Client: What is the target?

Consultant: PqqD, a small bacterial protein involved in making the cofactor pyrroloquinoline quinone.

Client: Here is its sequence: MLKSGQAFLQQRFRKDPDFVYRRIAQECLVVPIRHQVGDLNYIYVLNPVADRIWELLDGQNTVQEIRDRLLAEFKATAQEVEQDLREFLEQLVEIGGIKEA

And here is the starting minibinder: NLENNLTPLGKFLAEISDDMSYEEIVEKVREFREEQEKEGILSKEEIARQSAYVMVEAEYRFEGTPEAEEAEEKVDEFEKEILELRAQ

Predicted complex (target, then binder):
Amino acid sequence: MLKSGQAFLQQRFRKDPDFVYRRIAQECLVVPIRHQVGDLNYIYVLNPVADRIWELLDGQNTVQEIRDRLLAEFKATAQEVEQDLREFLEQLVEIGGIKEA
Amino acid sequence: NLENNLTPLGKFLAEISDDMSYEEIVEKVREFREEQEKEGILSKEEIARQSAYVMVEAEYRFEGTPEAEEAEEKVDEFEKEILELRAQ
Repeated sequence: MLKSGQAFLQQRFRKDPDFVYRRIAQECLVVPIRHQVGDLNYIYVLNPVADRIWELLDGQNTVQEIRDRLLAEFKATAQEVEQDLREFLEQLVEIGGIKEA
Repeated sequence: NLENNLTPLGKFLAEISDDMSYEEIVEKVREFREEQEKEGILSKEEIARQSAYVMVEAEYRFEGTPEAEEAEEKVDEFEKEILELRAQ
């Protein structure tokens, strides 16, 4: 469950080991290898920002540290990055791709 | 935004059930490609991309077996096809 405000910025997340990363034809993919939810099989395509977020979800970085890395690497405001980060993390929690560390 | 961050690709993958053998999966890919070439709805690149995705699933499902190594080789072949089509 994602917290709000400053508590959100202090959360840490780790990848679920049943979601694996693969690069194909310069596209970055996350592949669920065990499907426990619904009757749909999905492979997820990550854009460059999402790809970088996925790499940084290592159980050690706080959300704030991830945000700060993204601000240094991409042209965006802190509010834009925080909102995109929150939305992406919500999606990943919903599909079971990450867990709070 | 969210659609660009995560794009689920489910329809052909949904035809690949958990209890299929490797040979059955390969046959499904062959049938998919044959049907699409006859109907012409998907581009050649999209056909190769979806074929590669199914073979990625097979690679992980059969991890540790010779079938998984063959699946990886097929992924590489489809990747090469994708890149060649883009270069045209």

Where does it sit?

Consultant: The binder's third and fourth helices lie against the target's strands and loops around Ile24, Glu27 and Val31. Its N-terminal stretch runs past target Tyr42 toward a helical patch around Ala50 and Phe88. The structures are all modeled, so every binding effect drawn from them is a prediction.

Client: Should I expect P8V+Y53I to boost binding?

Consultant: Yes, a plain boost is predicted. In helix 3, Ile53 gives up tyrosine's hydrogen bond to target Glu27 but adds Val31 to its contacts with Leu29 and Ile43, an aliphatic patch that plausibly suits it. Val8, in the N-terminal loop, reaches target Tyr44 as well as Tyr42. The binder also shifts, so neither mutation gets sole credit. This mutant becomes the baseline.

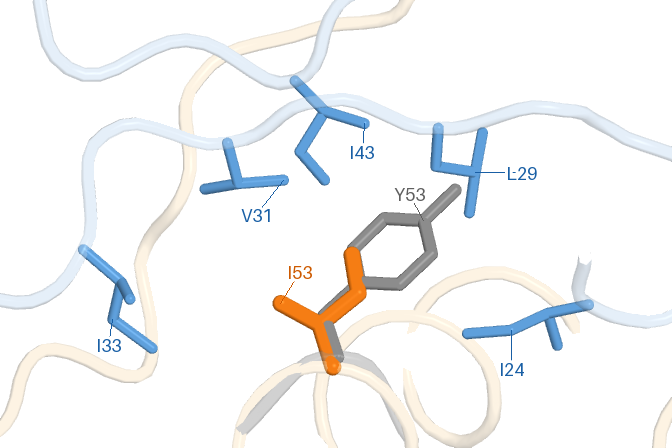
Y53I near target Leu29, Val31 and Ile43, with the old binder laid onto the new pose, the old side chain gray, the new orange and target residues blue. Here and below, any dashes link polar atoms that lie close in one sampled model; a bond that most other predictions lack is treated as absent in the text.

Client: Where does R49E+Y60H land relative to the baseline?

Consultant: Below it, by prediction. Both sit in helix 3. Arg49 forms a salt bridge with target Glu27, and glutamate replaces that attraction with like charges, a likely cost. His60 still touches target Val20, but its backbone partner switches from Tyr21 to Pro17.

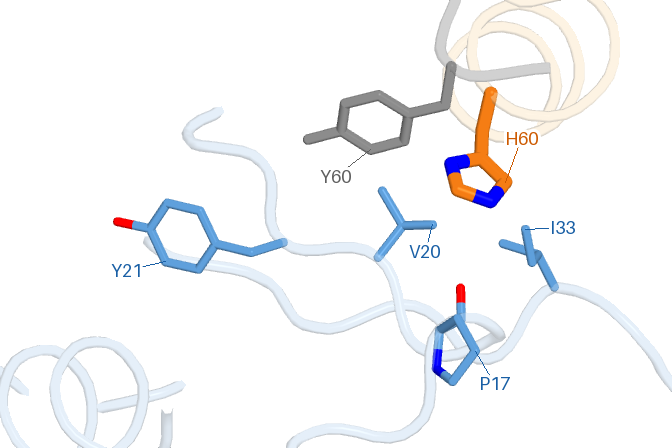
Y60H near target Pro17, Val20, Tyr21 and Ile33.

Client: Would T7D+E79M+R86V strengthen the binder's grip?

Consultant: No, the predicted grip is far weaker, and the binder has no reliable placement. In the baseline, loop residue Thr7 pairs with the backbone of target Val45. In helix 4, Glu79 and Arg86 hydrogen-bond to the backbone of target Ala25, and Arg86 also pairs with Glu27. Methionine and valine side chains cannot supply those bonds, which may explain the loss.

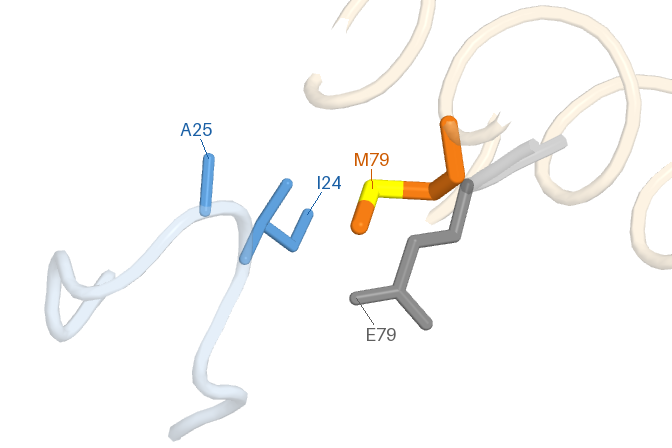
E79M near target Ile24 and Ala25.

Client: Is binding preserved in N1A+K11R?

Consultant: Yes, essentially preserved in the model. Position 1 has no lasting contact either way. In helix 1, Lys11 lies against target Tyr42, whereas arginine touches Asn41 and Ile43 and bonds to the Pro32 backbone. Nearby binder residues lose contacts, perhaps offsetting that. The baseline stays.

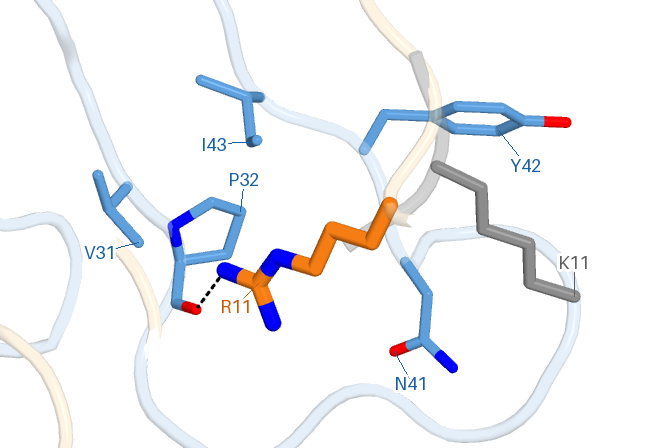
K11R near target Pro32, Asn41, Tyr42 and Ile43.

Client: Choose one label for G10I+I53F: beneficial, detrimental or neutral.

Consultant: Predicted to be severely detrimental, with no dependable bound structure. Loop residue Gly10 pairs backbone to backbone with target Ile43, where a branched side chain may not fit. Phenylalanine may also crowd the patch under binder Ile53, although the starting design accommodates tyrosine there.

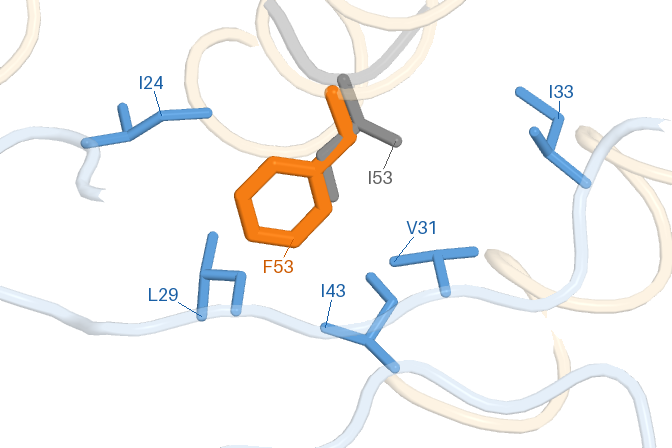
I53F near target Leu29, Val31 and Ile43, with the mutant laid onto the baseline pose.

Client: Describe the predicted consequence of N5A+Y60L+I82L.

Consultant: Decline. Loop residue Asn5 hydrogen-bonds to target Asn47 and Asp84 and touches Ala50 and Phe88, while alanine keeps only Phe88. Leu60 trades a bond to the target's Tyr21 backbone for broader packing, and Leu82 in helix 4 stays on target Ala25. The binder shifts and loses backbone pairing with target Ile43, so the cause may be shared.

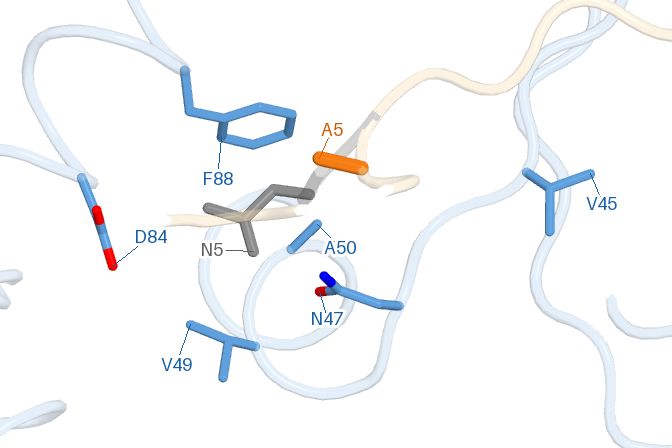
N5A near target Asn47, Ala50, Asp84 and Phe88.

Client: Should I expect R49S+I53V+E79P to boost binding?

Consultant: No, expect a steep decline, with no trustworthy placement. Serine cannot replace Arg49's salt bridge to target Glu27, and valine offers less bulk to target Leu29, Val31 and Ile43. Proline removes Glu79's bond to target Ala25 and may distort helix 4. Any of these could contribute.

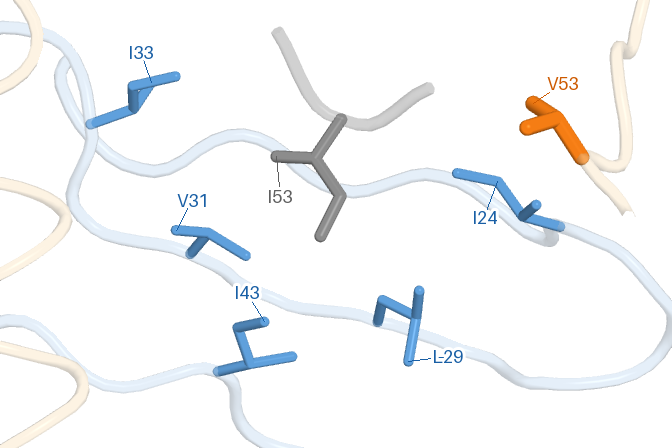
I53V near target Leu29, Val31 and Ile43, with the mutant laid onto the baseline pose.

Client: Where does A52L+V75Q land against the baseline?

Consultant: Far below it in the predictions. Position 52 in helix 3 still rests on target Ile24, and position 75 in helix 4 still only grazes Arg22, so their own contacts explain little. Backbone bonds to target Asn47 and Ile43 disappear elsewhere, possibly because the added bulk disturbs the fit.

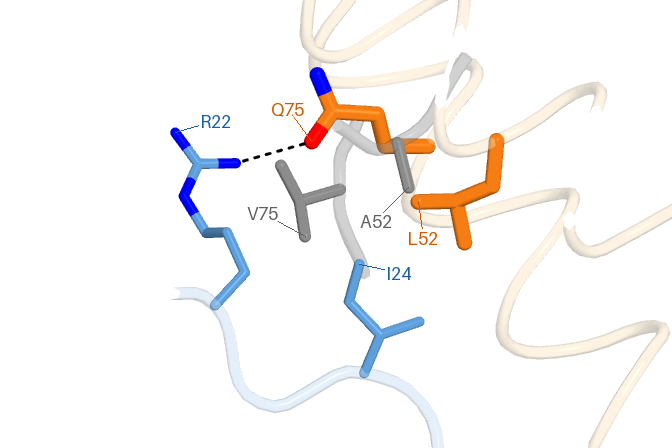
A52L+V75Q near target Arg22 and Ile24.

Client: Would N5F+E57V strengthen the grip?

Consultant: Yes, the modeled grip is plainly stronger. Phe5 gives up asparagine's hydrogen bonds and lies against target Ala50, Phe88 and Gln91, where a ring could cover nonpolar surface. Val57 in helix 3 keeps target Ile33 but loses the salt bridge to Arg34. The binder resettles, bringing its Asp18 to target Arg34 and His35. The pair shares the credit and enters the baseline.

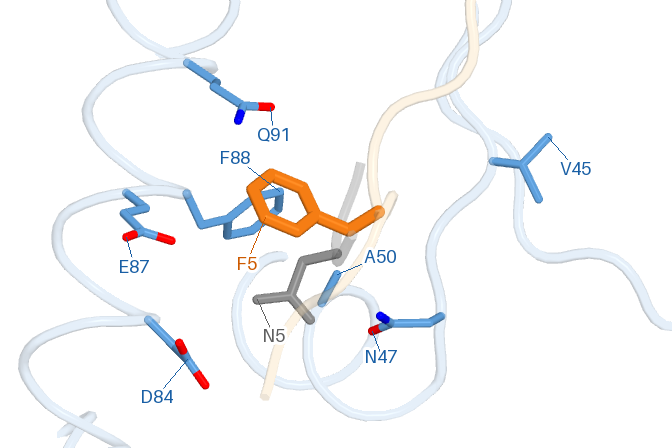
N5F near target Asn47, Ala50, Phe88 and Gln91.

Client: Is binding preserved in F5Y+L13I+I16L?

Consultant: Yes, it is predicted to be about the same, so the baseline stands. Tyr5 keeps target Ala50 and Phe88 but loses Gln91. Position 13 in helix 1 moves from target Asn41 to Ile43, and loop position 16 goes from brushing His35 to bonding with it through its own backbone. These conservative swaps seem tolerated together.

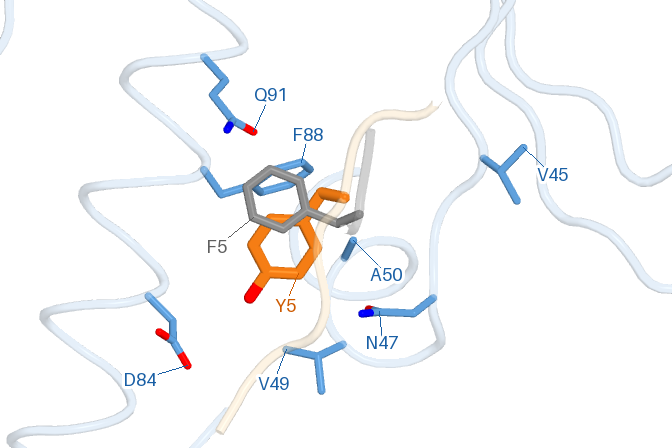
F5Y near target Ala50, Phe88 and Gln91.

Client: Is T7D+L9G+F78L beneficial, detrimental or neutral?

Consultant: Plainly beneficial, by prediction, and it becomes the baseline. The contacts don't explain why. Loop position 7 only skims the target around Ile43 and Val45 before and after, Gly9 loses leucine's faint touch on Tyr42 and Ile43, and position 78 in helix 4 has no steady partner. The result does suggest that T7D alone is not behind the collapse of T7D+E79M+R86V, though the background differs.

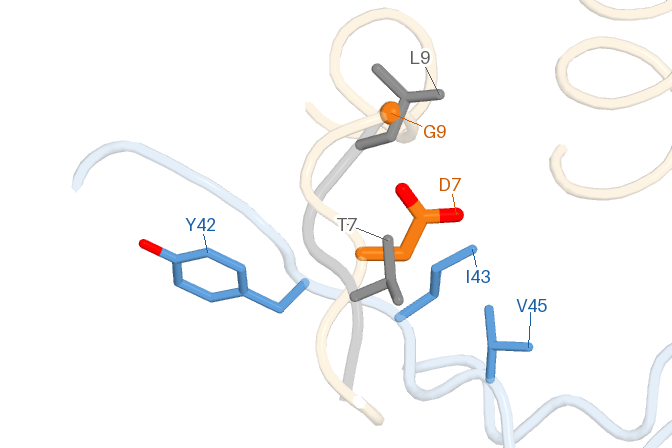
T7D+L9G near target Tyr42, Ile43 and Val45.

Client: What is predicted for D18N+E59W?

Consultant: Decline, and a large one. Loop residue Asn18 stays against target Arg34 and His35 but loses aspartate's charge and its bond to the His35 side chain. In helix 3, tryptophan replaces Glu59's salt bridge to target Arg22 with simple packing. Removing acids beside these arginines is a likely cause.

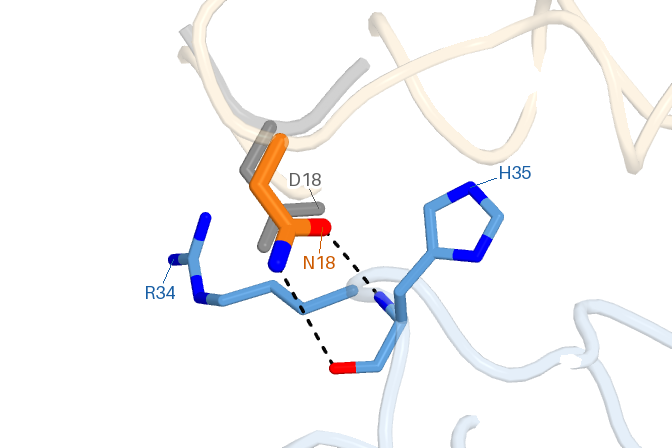
D18N near target Arg34 and His35.

Client: Should I expect a boost from F5M+D18R+E72M?

Consultant: No, expect a sharp drop. Arg18 loses aspartate's bonds to target His35 and its contact with Arg34, bonding to the Gly38 backbone instead; a positive charge probably suits this loop poorly. Met5 keeps target Phe88 but exchanges Tyr44 for Asn47 and Ala50. Met72 in helix 4 loses glutamate's slight contact with target Arg22.

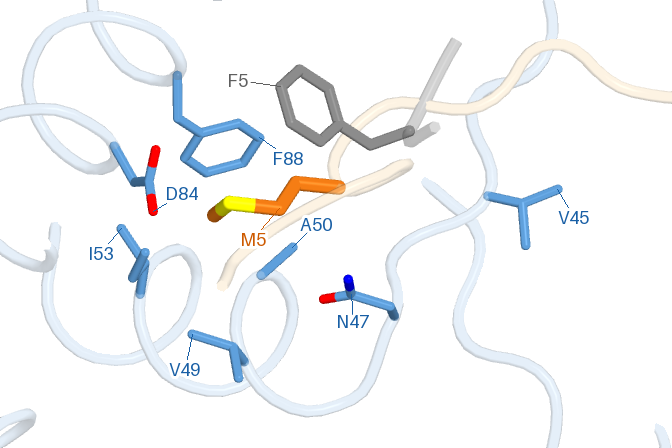
F5M near target Asn47, Ala50 and Phe88.

Client: Where does I53V+E79Q land relative to the baseline?

Consultant: It is predicted to fall below. The shorter Val53 keeps target Val31 and Ile43 but no longer reaches Leu29. Gln79 retains the bond to the target's Ala25 backbone and the contact with Ile24, but stops packing against Ala25. Thinner packing at either position could be responsible.

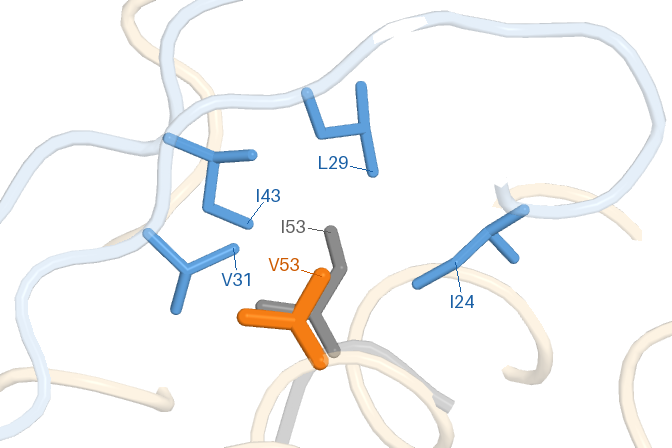
I53V near target Leu29, Val31 and Ile43.

Client: Would R61Q+V75E tighten the grip?

Consultant: No, the computed grip is much weaker. Arg61 in helix 3 lies along target Ile33 and bonds to its backbone, while glutamine scarcely reaches it. Relief from the like charge of target Arg34 apparently doesn't compensate. Glu75, much like valine, stays at the fringe near target Arg22, and binder Asp18 loses a bond to target His35.

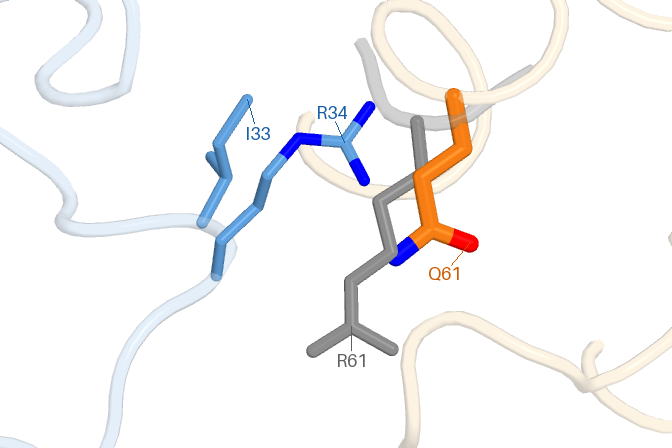
R61Q near target Ile33 and Arg34.

Client: Is binding preserved in I82T+L83Y?

Consultant: No, predicted binding is reduced. Both helix 4 residues rest on target Ala25. Thr82 keeps that contact with a smaller, more polar side chain, while Tyr83 moves to target Gln26. Ala25 probably loses useful nonpolar cover.

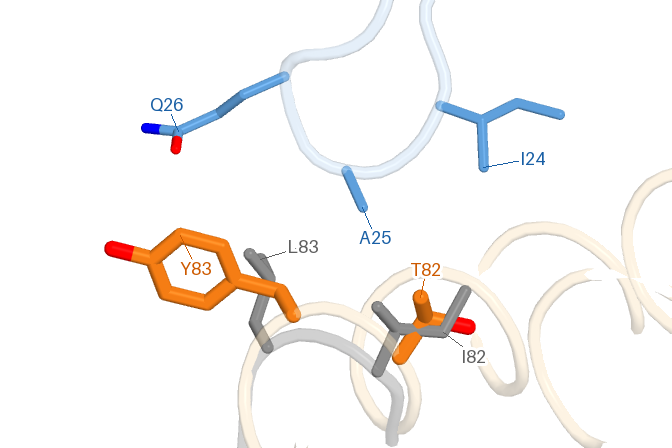
I82T+L83Y near target Ile24, Ala25 and Gln26.

Client: Which label fits L2I+A14I: beneficial, detrimental or neutral?

Consultant: Detrimental, according to the model. Leu2 in the N-terminal loop touches target Val49, Ala50 and Asp84, and its backbone bonds to Asp84. Isoleucine touches only Asp84 and Phe88, without that bond. In helix 1, Ile14 loses the backbone bond alanine makes to target His35. Branching close to the backbone may hinder either fit.

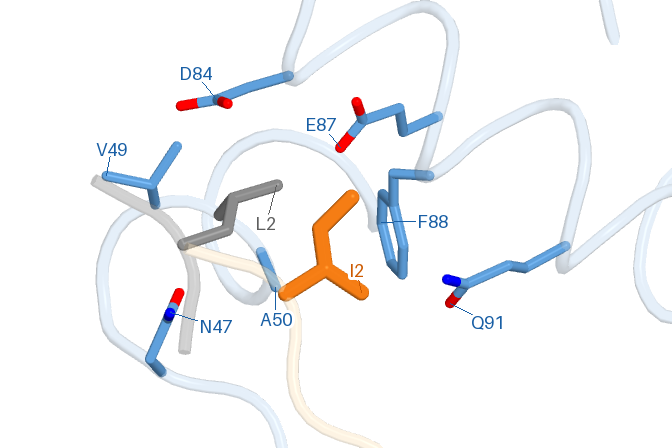
L2I near target Val49, Ala50, Asp84 and Phe88.

Client: Give me a verdict on the predicted effect of N1T+N4R+A52I.

Consultant: Decline. Position 1 stays marginal, while loop residue Arg4, where asparagine only brushes target Val45, gains a salt bridge to Glu87 and a backbone bond to Asn47. Ile52 still meets target Ile24, but binder Ile53 loses target Leu29 and Val31, and binder Ile82 loses Ala25. Bulk at 52 may hold the helices away, which also fits the mutant carrying A52L.

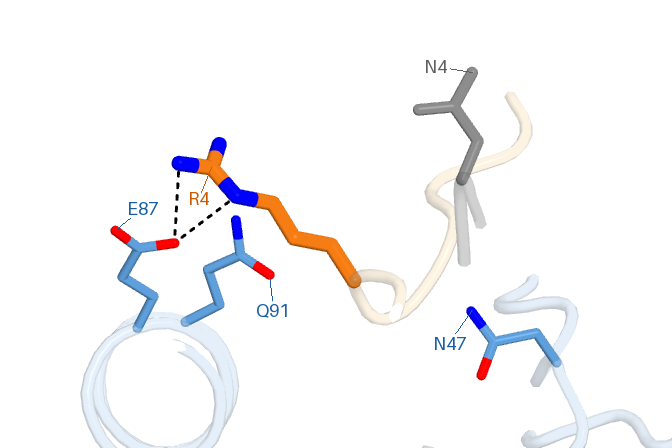
N4R near target Asn47 and Glu87, with the old binder laid onto the new pose.

Client: Should I expect I16Q+V57L+R61W to boost binding?

Consultant: No, a large decline is likely. Gln16 grazes target His35 as isoleucine does, Leu57 adds Val31 to its Ile33 contact, and Trp61 keeps arginine's packing and bond to Ile33. However, binder Asp18 loses target Arg34 and its bonds to His35. The bulkier helix 3 residues may disturb that loop.

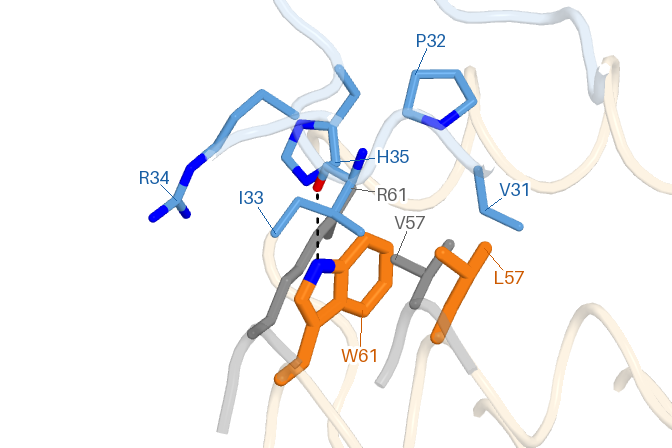
V57L+R61W near target Val31, Ile33, Arg34 and His35.

Client: Which design is best overall?

Consultant: The one carrying N5F+T7D+P8V+L9G+Y53I+E57V+F78L. It is predicted to bind far better than the start, with a confidently modeled interface. Its sequence is: NLENFLDVGGKFLAEISDDMSYEEIVEKVREFREEQEKEGILSKEEIARQSAIVMVVAEYRFEGTPEAEEAEEKVDELEKEILELRAQ

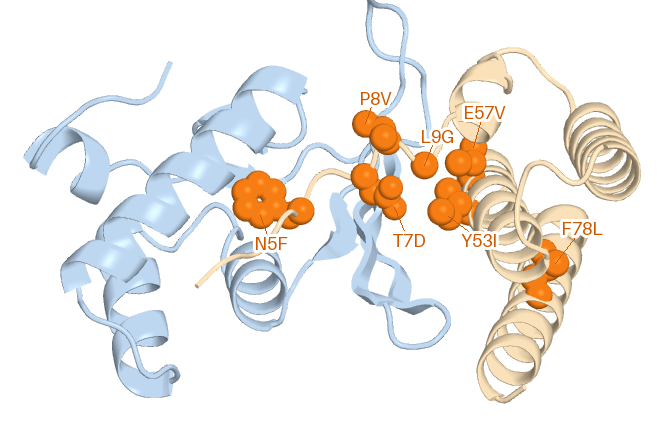
The final complex, with the target pale blue, the binder pale orange and side chains that differ from the start as orange spheres.

Client: What does this target want from a binder?

Consultant: Every mutant combines mutations, so preferences at single positions are inferences. The predictions favor a nonpolar center, with binder Ile53 on target Leu29, Val31 and Ile43, a small Ala52 against Ile24, and Val57 on Ile33. Aliphatic residues at binder positions 82 and 83 cover target Ala25. At the N-terminus, they favor Leu2 near target Val49 and Ala50, and an aromatic residue at 5 against Phe88.

Around that center, they favor matched charges and hydrogen bonds: binder Arg49 with target Glu27, Glu59 with Arg22, and Asp18 beside Arg34 and His35. Binder Glu79 and Arg86 bond to the target's Ala25 backbone, and Arg61 to that of Ile33.

They argue against reversing or removing those charges, adding bulk at binder positions 10, 14 or 52, and shortening Ile53. A new contact is not enough in these models if it comes with the loss of established ones elsewhere.